A binder for tagatose 1,6-diphosphate aldolase, one edit at a time

The target is tagatose 1,6-diphosphate aldolase from Bacteria, and the sequence shown may be a single domain of it.

Target: MKFQMDIAPNISTAPLDPGPLKEGELRLELAEFTPHAIHQVPTYHFRMIDAQSGSEAGSINLRLGWDENLTLYAGHFGYGVDEAFRGRRYASRSVTLLKPLAQQHGYTHLWITCNPENIASRRSCELAGAEFIGTVDLPESSQYYARGMRQKCRYRLEVA

Starting binder, a minibinder of 89 residues: MSRIIRRLRRSLRRFVRRFVARARRNPFGGDPDHALNRIYLKQKRKWAKRMGKNPSPELREEVEEERRGLIELLQEAQAEILRELARRR

The two are predicted to dock like this:
């Protein structure tokens, strides 16, 4: 089967200073720049801090690269918001805050993926301004295929 | 080898069991890669506290060995989750 390549950008993967990342009560704090423990690509790892309470509300990582796994299956972002802080759009607001950093690395767009049945994640992509492009079949080797999932939704996020 | 790696192995075994049980109830819930990466980052904070401002070369190497060991354990945990979920039918 022929993989249809999205044209790879000319990107750098050395860490950059993201500057202050805050919007309202939400602040992203860089915890580490180190390869993702699973995907093994250079990755910024941020904590989502609710400045009003001072509590960590969740986390987001920004993965750098353009391999098949990132562009089709895993996407450039991974995130999760603790249950106590859900409903504040922290996921979409965090994605939006990281667009300038991605642009500084040379990206014109990023990929965000989610399961078709995950309405909350699809809503987060929409709220961040990402465009639904379509679905892609999961390879039989993926953990999602093993769990009975067959497709991922792919959203394109313009960052230029 | 390290007491910390043995402790982390036990903790990850518990995490895998709980994750698989939860995923069997809701196959579309939870992302194991995100959760495993968070475990890694929590341990990195503990290593940073232990090393402090000016760690000795010996402490730096000890922490690096533990870091490499944890990465292997996390990859094993991800693989075990995949094996367990493939057996659910």
């Amino acid at each position: 089967m022929k993989f249809q390549m999205d044209i790879a950008p000319n990107i750098s993967t050395a860490p950059l200073d993201p500057g202050p990342l805050k919007e309202g009560e939400l602040r992203l704090e860089l915890a580490e720049f180190t390869p993702h423990a699973i995907h093994q690509v250079p990755t910024y790892h941020f904590r989502m801090i609710d400045a009003q309470s001072g509590s960590e509300a969740g986390s987001i990582n920004l993965r750098l690269g353009w391999d098949e796994n990132l562009t089709l299956y895993a996407g450039h972002f991974g995130y999760g918001v603790d249950e106590a802080f859900r409903g504040r759009r922290y996921a979409s607001r965090s994605v939006t805050l990281l667009k300038p950093l991605a642009q500084q690395h040379g990206y014109t767009h990023l990929w965000i993926t989610c399961n078709p049945e995950n309405i909350a994640s699809r809503r987060s992509c929409e709220l961040a301004g990402a465009e639904f492009i379509g679905t892609v079949d999961l390879p039989e080797s993926s953990q999602y295929y093993a769990r009975g999932m067959r497709q991922k939704c792919r959203y394109r996020l313009e960052v230029a | 080898m390290s007491r910390i790696i043995r402790r982390l192995r036990r903790s990850l075994r518990r995490f895998v069991r709980r994750f698989v049980a939860r995923a069997r109830r809701n196959p579309f819930g939870g992302d194991p890669d995100h959760a495993l990466n968070r475990i890694y980052l929590k341990q990195k904070r503990k290593w940073a506290k232990r090393m402090g401002k000016n760690p000795s070369p010996e402490l730096r190497e000890e922490v690096e060995e533990e870091r490499r060991g944890l990465i292997e354990l996390l990859q094993e945990a991800q693989a075990e989750i995949l094996r367990e979920l493939a057996r659910r039918r």

Every structure here, and every effect on binding, comes from a computational estimate and not from an experiment.

The starting binder is the first incumbent. Take L41V/A86S, with position 41 in the binder's helix 2 and position 86 in its helix 3. Is this variant a stronger binder?

Result: No, it is predicted to be a weaker binder, so the incumbent stays. L41 rests against the target's H45, and V41 still does. S86 settles against the target's A146, with a hydrogen bond between the two backbones, where A86 made only slight contact. The smaller side chain at 41 may fill the space beside H45 less well, but the pair was tried together, so neither edit can be singled out.

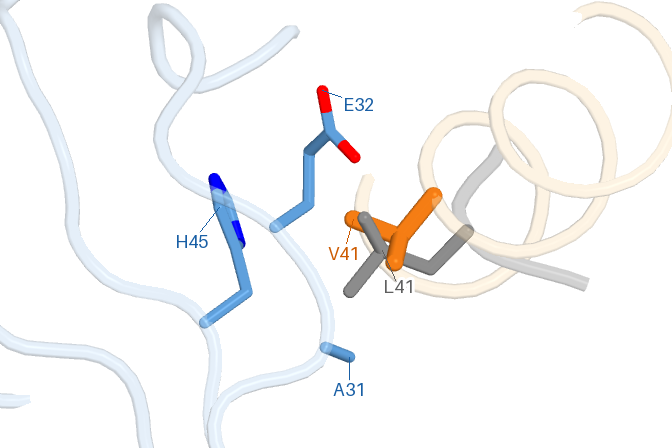
L41V beside the target's A31, E32 and H45, with the old side chain gray, the new one orange and the target's residues blue. Dashes in these pictures mark polar contacts in a single prediction; some don't hold up in repeat predictions, and the text doesn't count them.

The next candidate is D33Q/L82F, one edit in helix 2 and one in helix 3. Can it be regarded as beneficial for engagement of the target?

Result: No, it is predicted to be strongly detrimental, and the incumbent stays. D33 lies against the target's I38 and hydrogen-bonds to its Q143, while L82 also leans on Q143. With both edits in, the model cannot place either new side chain with confidence. Glutamine is longer than aspartate and uncharged, which may upset a close fit, though L82F could equally be to blame.

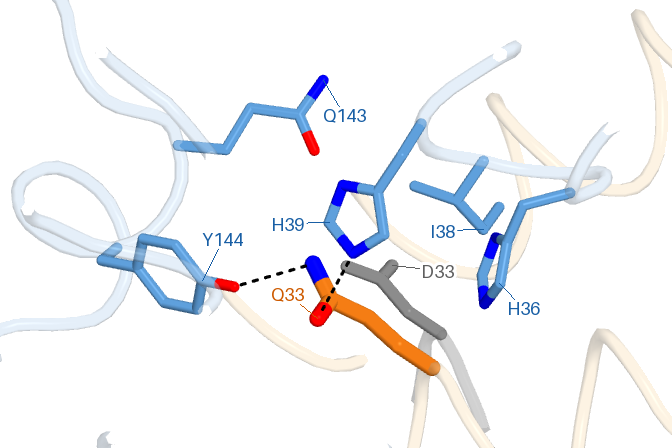
D33Q, drawn with the target's H36, I38, H39, Q143 and Y144.

Now D33N/Q78E, again pairing helix 2 with helix 3. If we swap in this variant, does the binder hold onto the target any differently?

Result: Yes, it is predicted to lose much of its hold, and the incumbent stays. D33 and Q78 both touch the target's I38 and both hydrogen-bond to its Q143. Neither replacement gets a reliable position in the model. The edits move a negative charge from 33 to 78, and the site may not tolerate that, but the two effects cannot be separated.

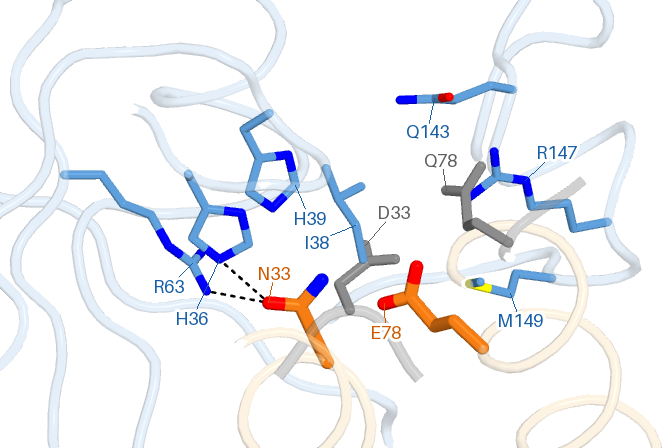
D33N and Q78E, near target residues including I38, H39, R63, Q143 and R147.

Consider L41F/L85F, which puts an aromatic ring on each of the two helices. Is it true that this would leave binding to the target unaffected?

Result: No, binding is predicted to drop sharply, and the incumbent stays. L41 sits against the target's H45 and L85 against its R147, and the model finds no dependable placement for either phenylalanine. A likely reason is bulk, since phenylalanine is larger than leucine. Which of the two rings matters more is unknown.

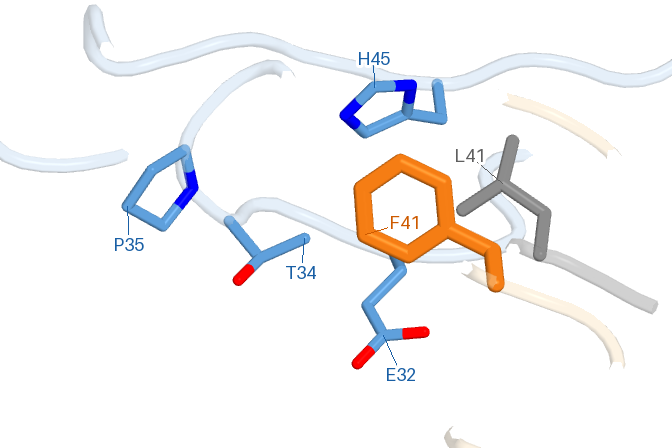
L41F, shown with the target's E32, T34, P35 and H45.

P27Y/N37Y places one tyrosine in the loop before helix 2 and another within that helix. Is the variant a stronger binder?

Result: No, it is predicted to be a much weaker binder, and the incumbent stays. N37 is busy: it rests on the target's H36 and hydrogen-bonds to H45 and to the backbone of A37. P27 contributes a hydrogen bond from its own backbone to the target's R147. Neither tyrosine is placed with confidence. A large ring probably cannot stand in for the compact, polar asparagine, although P27Y may share the blame.

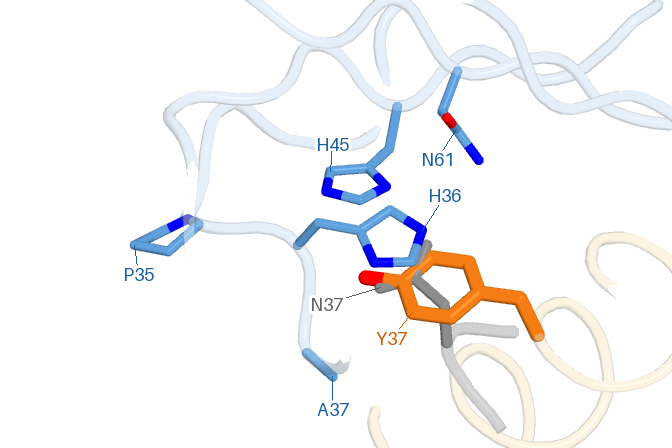
N37Y, with the target's P35, H36, A37, H45 and N61.

Next comes F28G/K53P, with both edits in loops. Can it be regarded as beneficial for engagement of the target?

Result: Yes, it is predicted to be strongly beneficial, and it becomes the incumbent. The contacts do not explain why. F28 lay against the target's E117 and M149, while G28 only grazes N115, E117 and N118. Position 53 has no lasting contact with the target before or after. The backbone hydrogen bonds from G29 and G30 to the target's R147 disappear, as does the one from D33 to Q143, and the only gain is L82 reaching R147. The credit belongs to the pair.

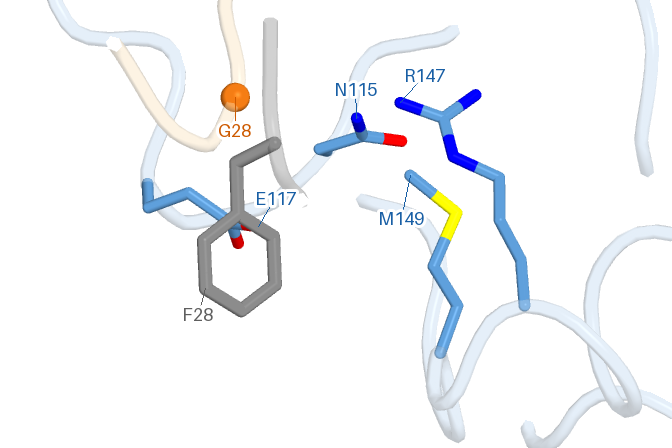
F28G, close to the target's N115, E117, R147 and M149.

With G28 and P53 now carried forward, try L85V/A86E, neighbors in helix 3. If we swap in this variant, does the binder hold onto the target any differently?

Result: Not really; the prediction is much the same as before, and the incumbent stays. V85 gives up the contact L85 made with the target's R147. E86 trades A86's contact with A146 for G148 and R150, and forms a salt bridge with R150. The new charge pairing may offset what is lost at 85.

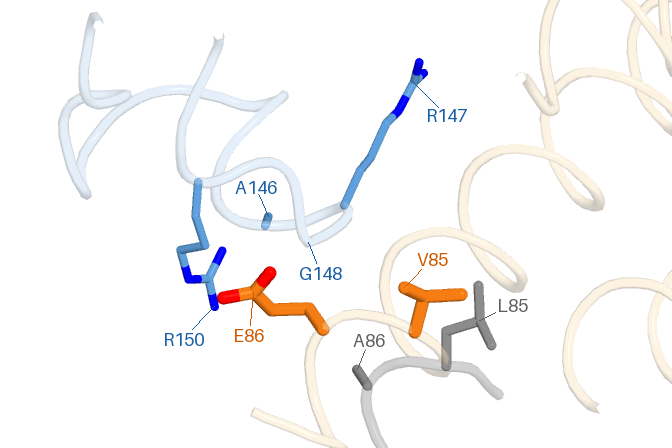
L85V and A86E, near the target's A146, R147, G148 and R150.

P27N/P32A removes two prolines, one from the loop and one from helix 2. Is it true that this would leave binding to the target unaffected?

Result: Yes, binding is predicted to be essentially unaffected, and the incumbent stays. In this incumbent P27 makes only marginal contact with the target's E117, and N27 does the same. P32 has a faint touch on R147 that A32 lacks. With so little at stake in either place, a neutral outcome is unsurprising.

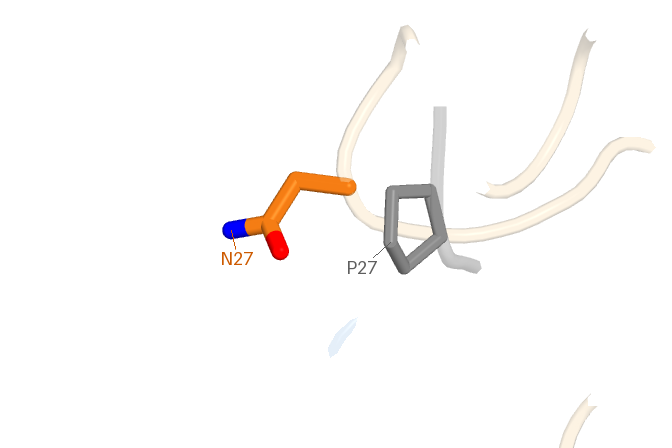
P27N, with no target residue close enough to be drawn.

R38K/L85N changes a helix 2 arginine and a helix 3 leucine. Is the variant a stronger binder?

Result: No, it is predicted to bind about as well, and the incumbent stays. R38 forms a salt bridge with the target's E56, whereas K38 merely comes near S59. N85 loses the contact with R147. Elsewhere, the binder's H34 gains a hydrogen bond to the backbone of S59, and its R89 gains a salt bridge with E117. These gains may balance the losses.

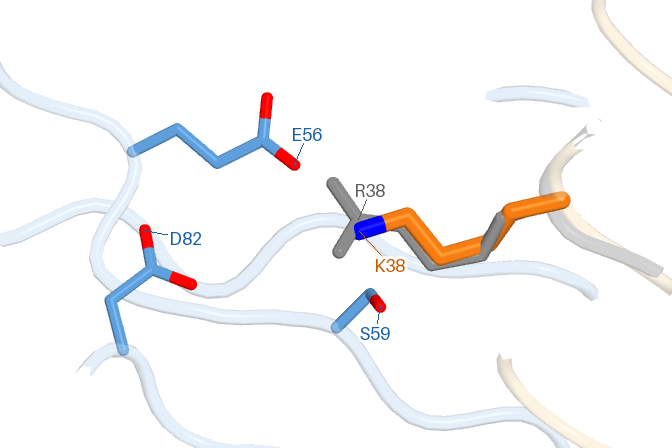
R38K, beside the target's E56, S59 and D82.

Q78M/L85M puts two methionines on helix 3. Can it be regarded as beneficial for engagement of the target?

Result: No, it is predicted to be inconsequential, and the incumbent stays. M78 keeps Q78's contact with the target's I38 and adds Y144, as might be expected of a flexible, greasy side chain. M85 drops the contact with R147. The binder's D33 also picks up a salt bridge with R63, and its Q75 a hydrogen bond to the backbone of I38, yet the overall estimate hardly moves.

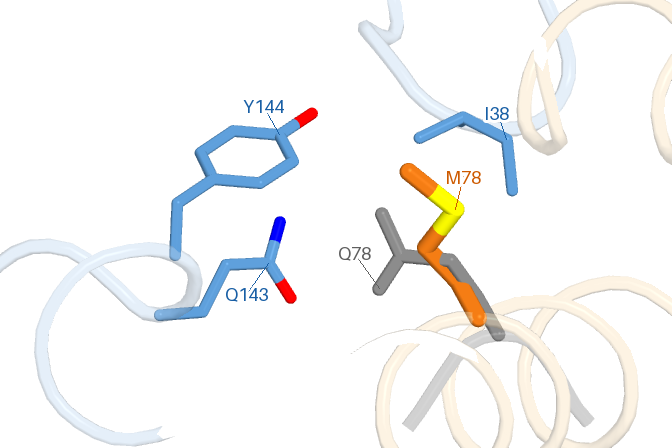
Q78M, drawn with the target's I38, Q143 and Y144.

K44T/Q78E alters charge on both helices. If we swap in this variant, does the binder hold onto the target any differently?

Result: Yes, it is predicted to lose much of its hold, and the incumbent stays. K44 lies along the target's E32 and T34 and forms a salt bridge with E32. T44 still touches E32 but has no charge to pair with it, which is a plausible reason for the drop. E78 keeps the contact with I38, and the binder's I71 comes away from A37. Q78E may also contribute.

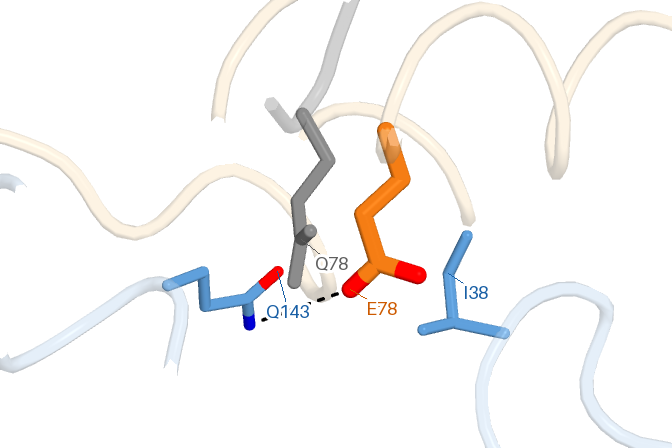
Q78E, near the target's I38 and Q143.

D31Y/R45L removes a negative charge from the loop and a positive one from helix 2. Is it true that this would leave binding to the target unaffected?

Result: No, binding is predicted to drop sharply, and the incumbent stays. The old contacts give little warning. D31 only skims the target's R63, and R45 sits near R47, a like charge that should be no help. Neither new side chain is positioned reliably, and the contacts leave the size of the loss unexplained.

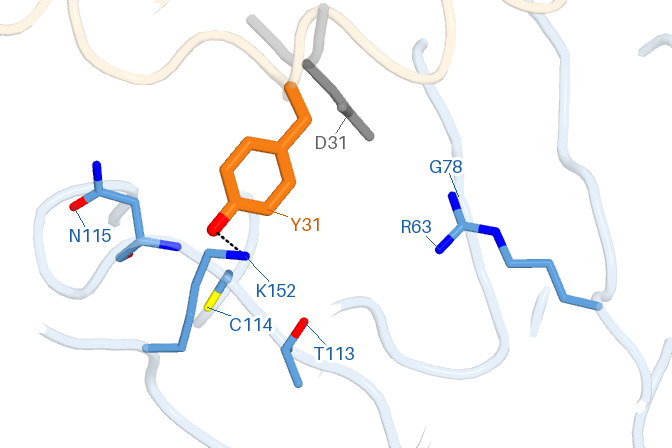
D31Y, with target residues including R63, G78, N115 and K152.

G28L/N37E revisits two earlier positions. Is the variant a stronger binder?

Result: No, it is predicted to be a much weaker binder, and the incumbent stays. G28 has only light contact with the target, but N37 holds its place on H36 and its hydrogen bonds to H45 and the A37 backbone. The model is unsure where either replacement goes. Glutamate is longer than asparagine and charged, so it may not fit the same role, though G28L cannot be cleared.

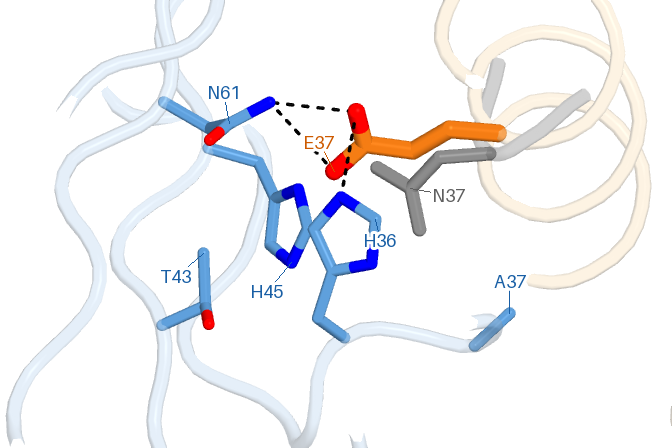
N37E, close to the target's H36, A37, T43, H45 and N61.

H34Y/L74M pairs a helix 2 histidine with a helix 3 leucine. Can it be regarded as beneficial for engagement of the target?

Result: No, it is predicted to be strongly detrimental, and the incumbent stays. H34 hydrogen-bonds to the target's S59 and N61 and nestles against S59, G78 and Y79. L74 only brushes A37 and I38. Neither new residue has a trustworthy position. The larger tyrosine may not fit where histidine does, but the edits were not tested apart.

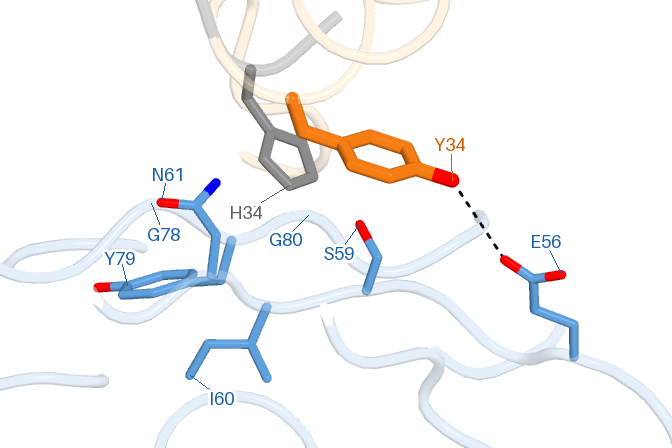
H34Y, shown with target residues including S59, N61, G78, Y79 and G80.

L70F/L82Y brings two aromatic residues to helix 3. If we swap in this variant, does the binder hold onto the target any differently?

Result: Yes, it is predicted to hold on better, and it becomes the incumbent. Position 70 has no lasting contact with the target in either form. L82 touched Q143 and R147, while Y82 lies against G148 and M149 and hydrogen-bonds to K152. Tyrosine's polar hydroxyl makes such a bond possible where leucine could not, a likely benefit, though L70F came along too.

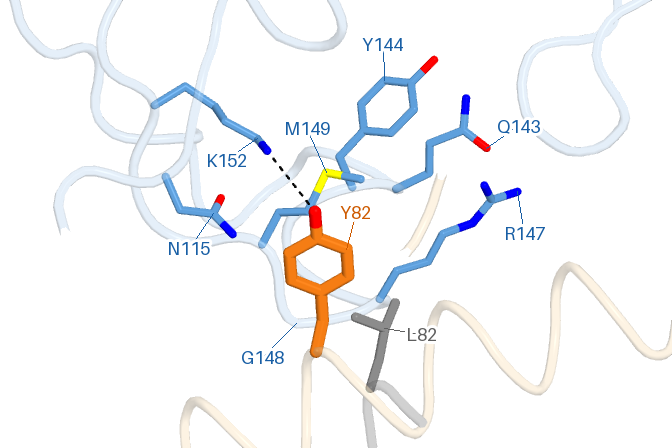
L82Y, near target residues including Q143, R147, G148, M149 and K152.

With F70 and Y82 now on board, take N37H/Y82A. Is it true that this would leave binding to the target unaffected?

Result: No, binding is predicted to drop, and the incumbent stays. H37 keeps the contact with the target's H36 and the hydrogen bond to the A37 backbone but loses the one to H45. A82 touches A146 instead of G148 and M149, and has no polar group to bond with K152. The binder's P32, H34 and R38 gain contacts with R147, I60 and H45, but these apparently do not make up for the lost polar bonds.

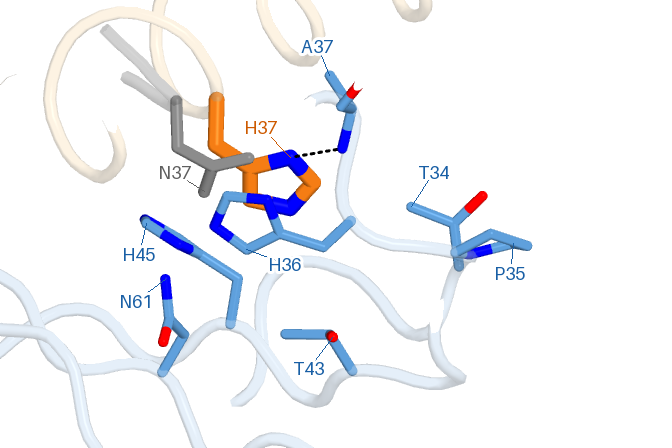
N37H, with target residues including H36, A37, T43, H45 and N61.

Last, H34N/L36F changes two helix 2 residues. Is the variant a stronger binder?

Result: No, it is predicted to be a much weaker binder, and the incumbent stays. H34 now hydrogen-bonds to the target's S59, N61 and the G80 backbone, and L36 rests on I38. Neither replacement is confidently placed. Asparagine is smaller than histidine and may not keep all those contacts, while L36F adds bulk of its own.

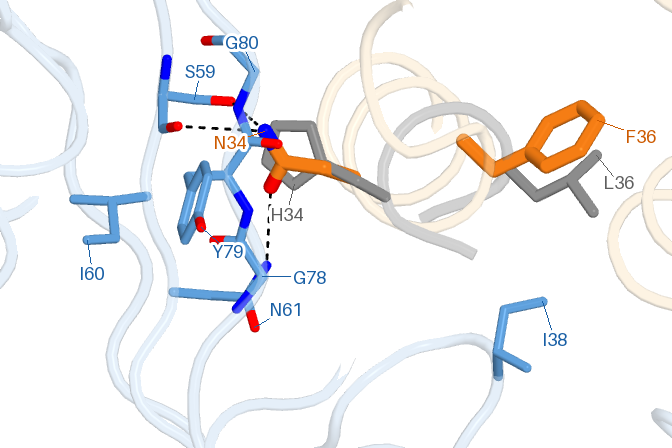
H34N and L36F, beside target residues including I38, S59, N61, Y79 and G80.

The best design overall therefore carries F28G/K53P and L70F/L82Y, and is predicted to bind far better than the starting binder.

Final binder: MSRIIRRLRRSLRRFVRRFVARARRNPGGGDPDHALNRIYLKQKRKWAKRMGPNPSPELREEVEEERRGFIELLQEAQAEIYRELARRR

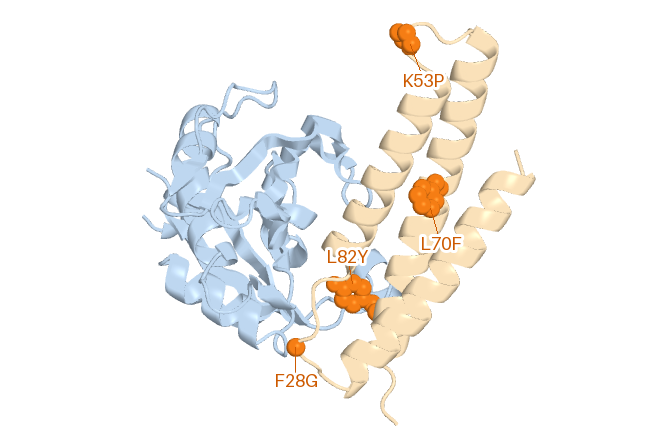
The whole final complex, with the target pale blue, the binder pale orange and the side chains that differ from the start as orange spheres.

What does this target want from a binder? The predictions favor a helix 2 that stays largely as it began. They favor compact polar side chains at its heart: N37 for the target's H36, A37 and H45, and H34 for S59, N61 and the G80 backbone. Every replacement tried at either position came out worse, though always with a partner edit. They also favor a positive charge at 44 to meet E32, aspartate at 33, and leucine at 41 and 36 against H45 and I38, with the same caution about paired edits.

On helix 3, position 82 appears to suit a tyrosine that can reach K152. Position 78 accepts glutamine or methionine against I38, while glutamate appeared only in losing pairs. Position 85 tolerates valine, asparagine or methionine, so its contact with R147 seems dispensable. In the loops, glycine at 28 with proline at 53 is favored as a pair, for reasons the contacts do not reveal. The main things to avoid are added bulk on helix 2 and the loss of its polar and charged partners.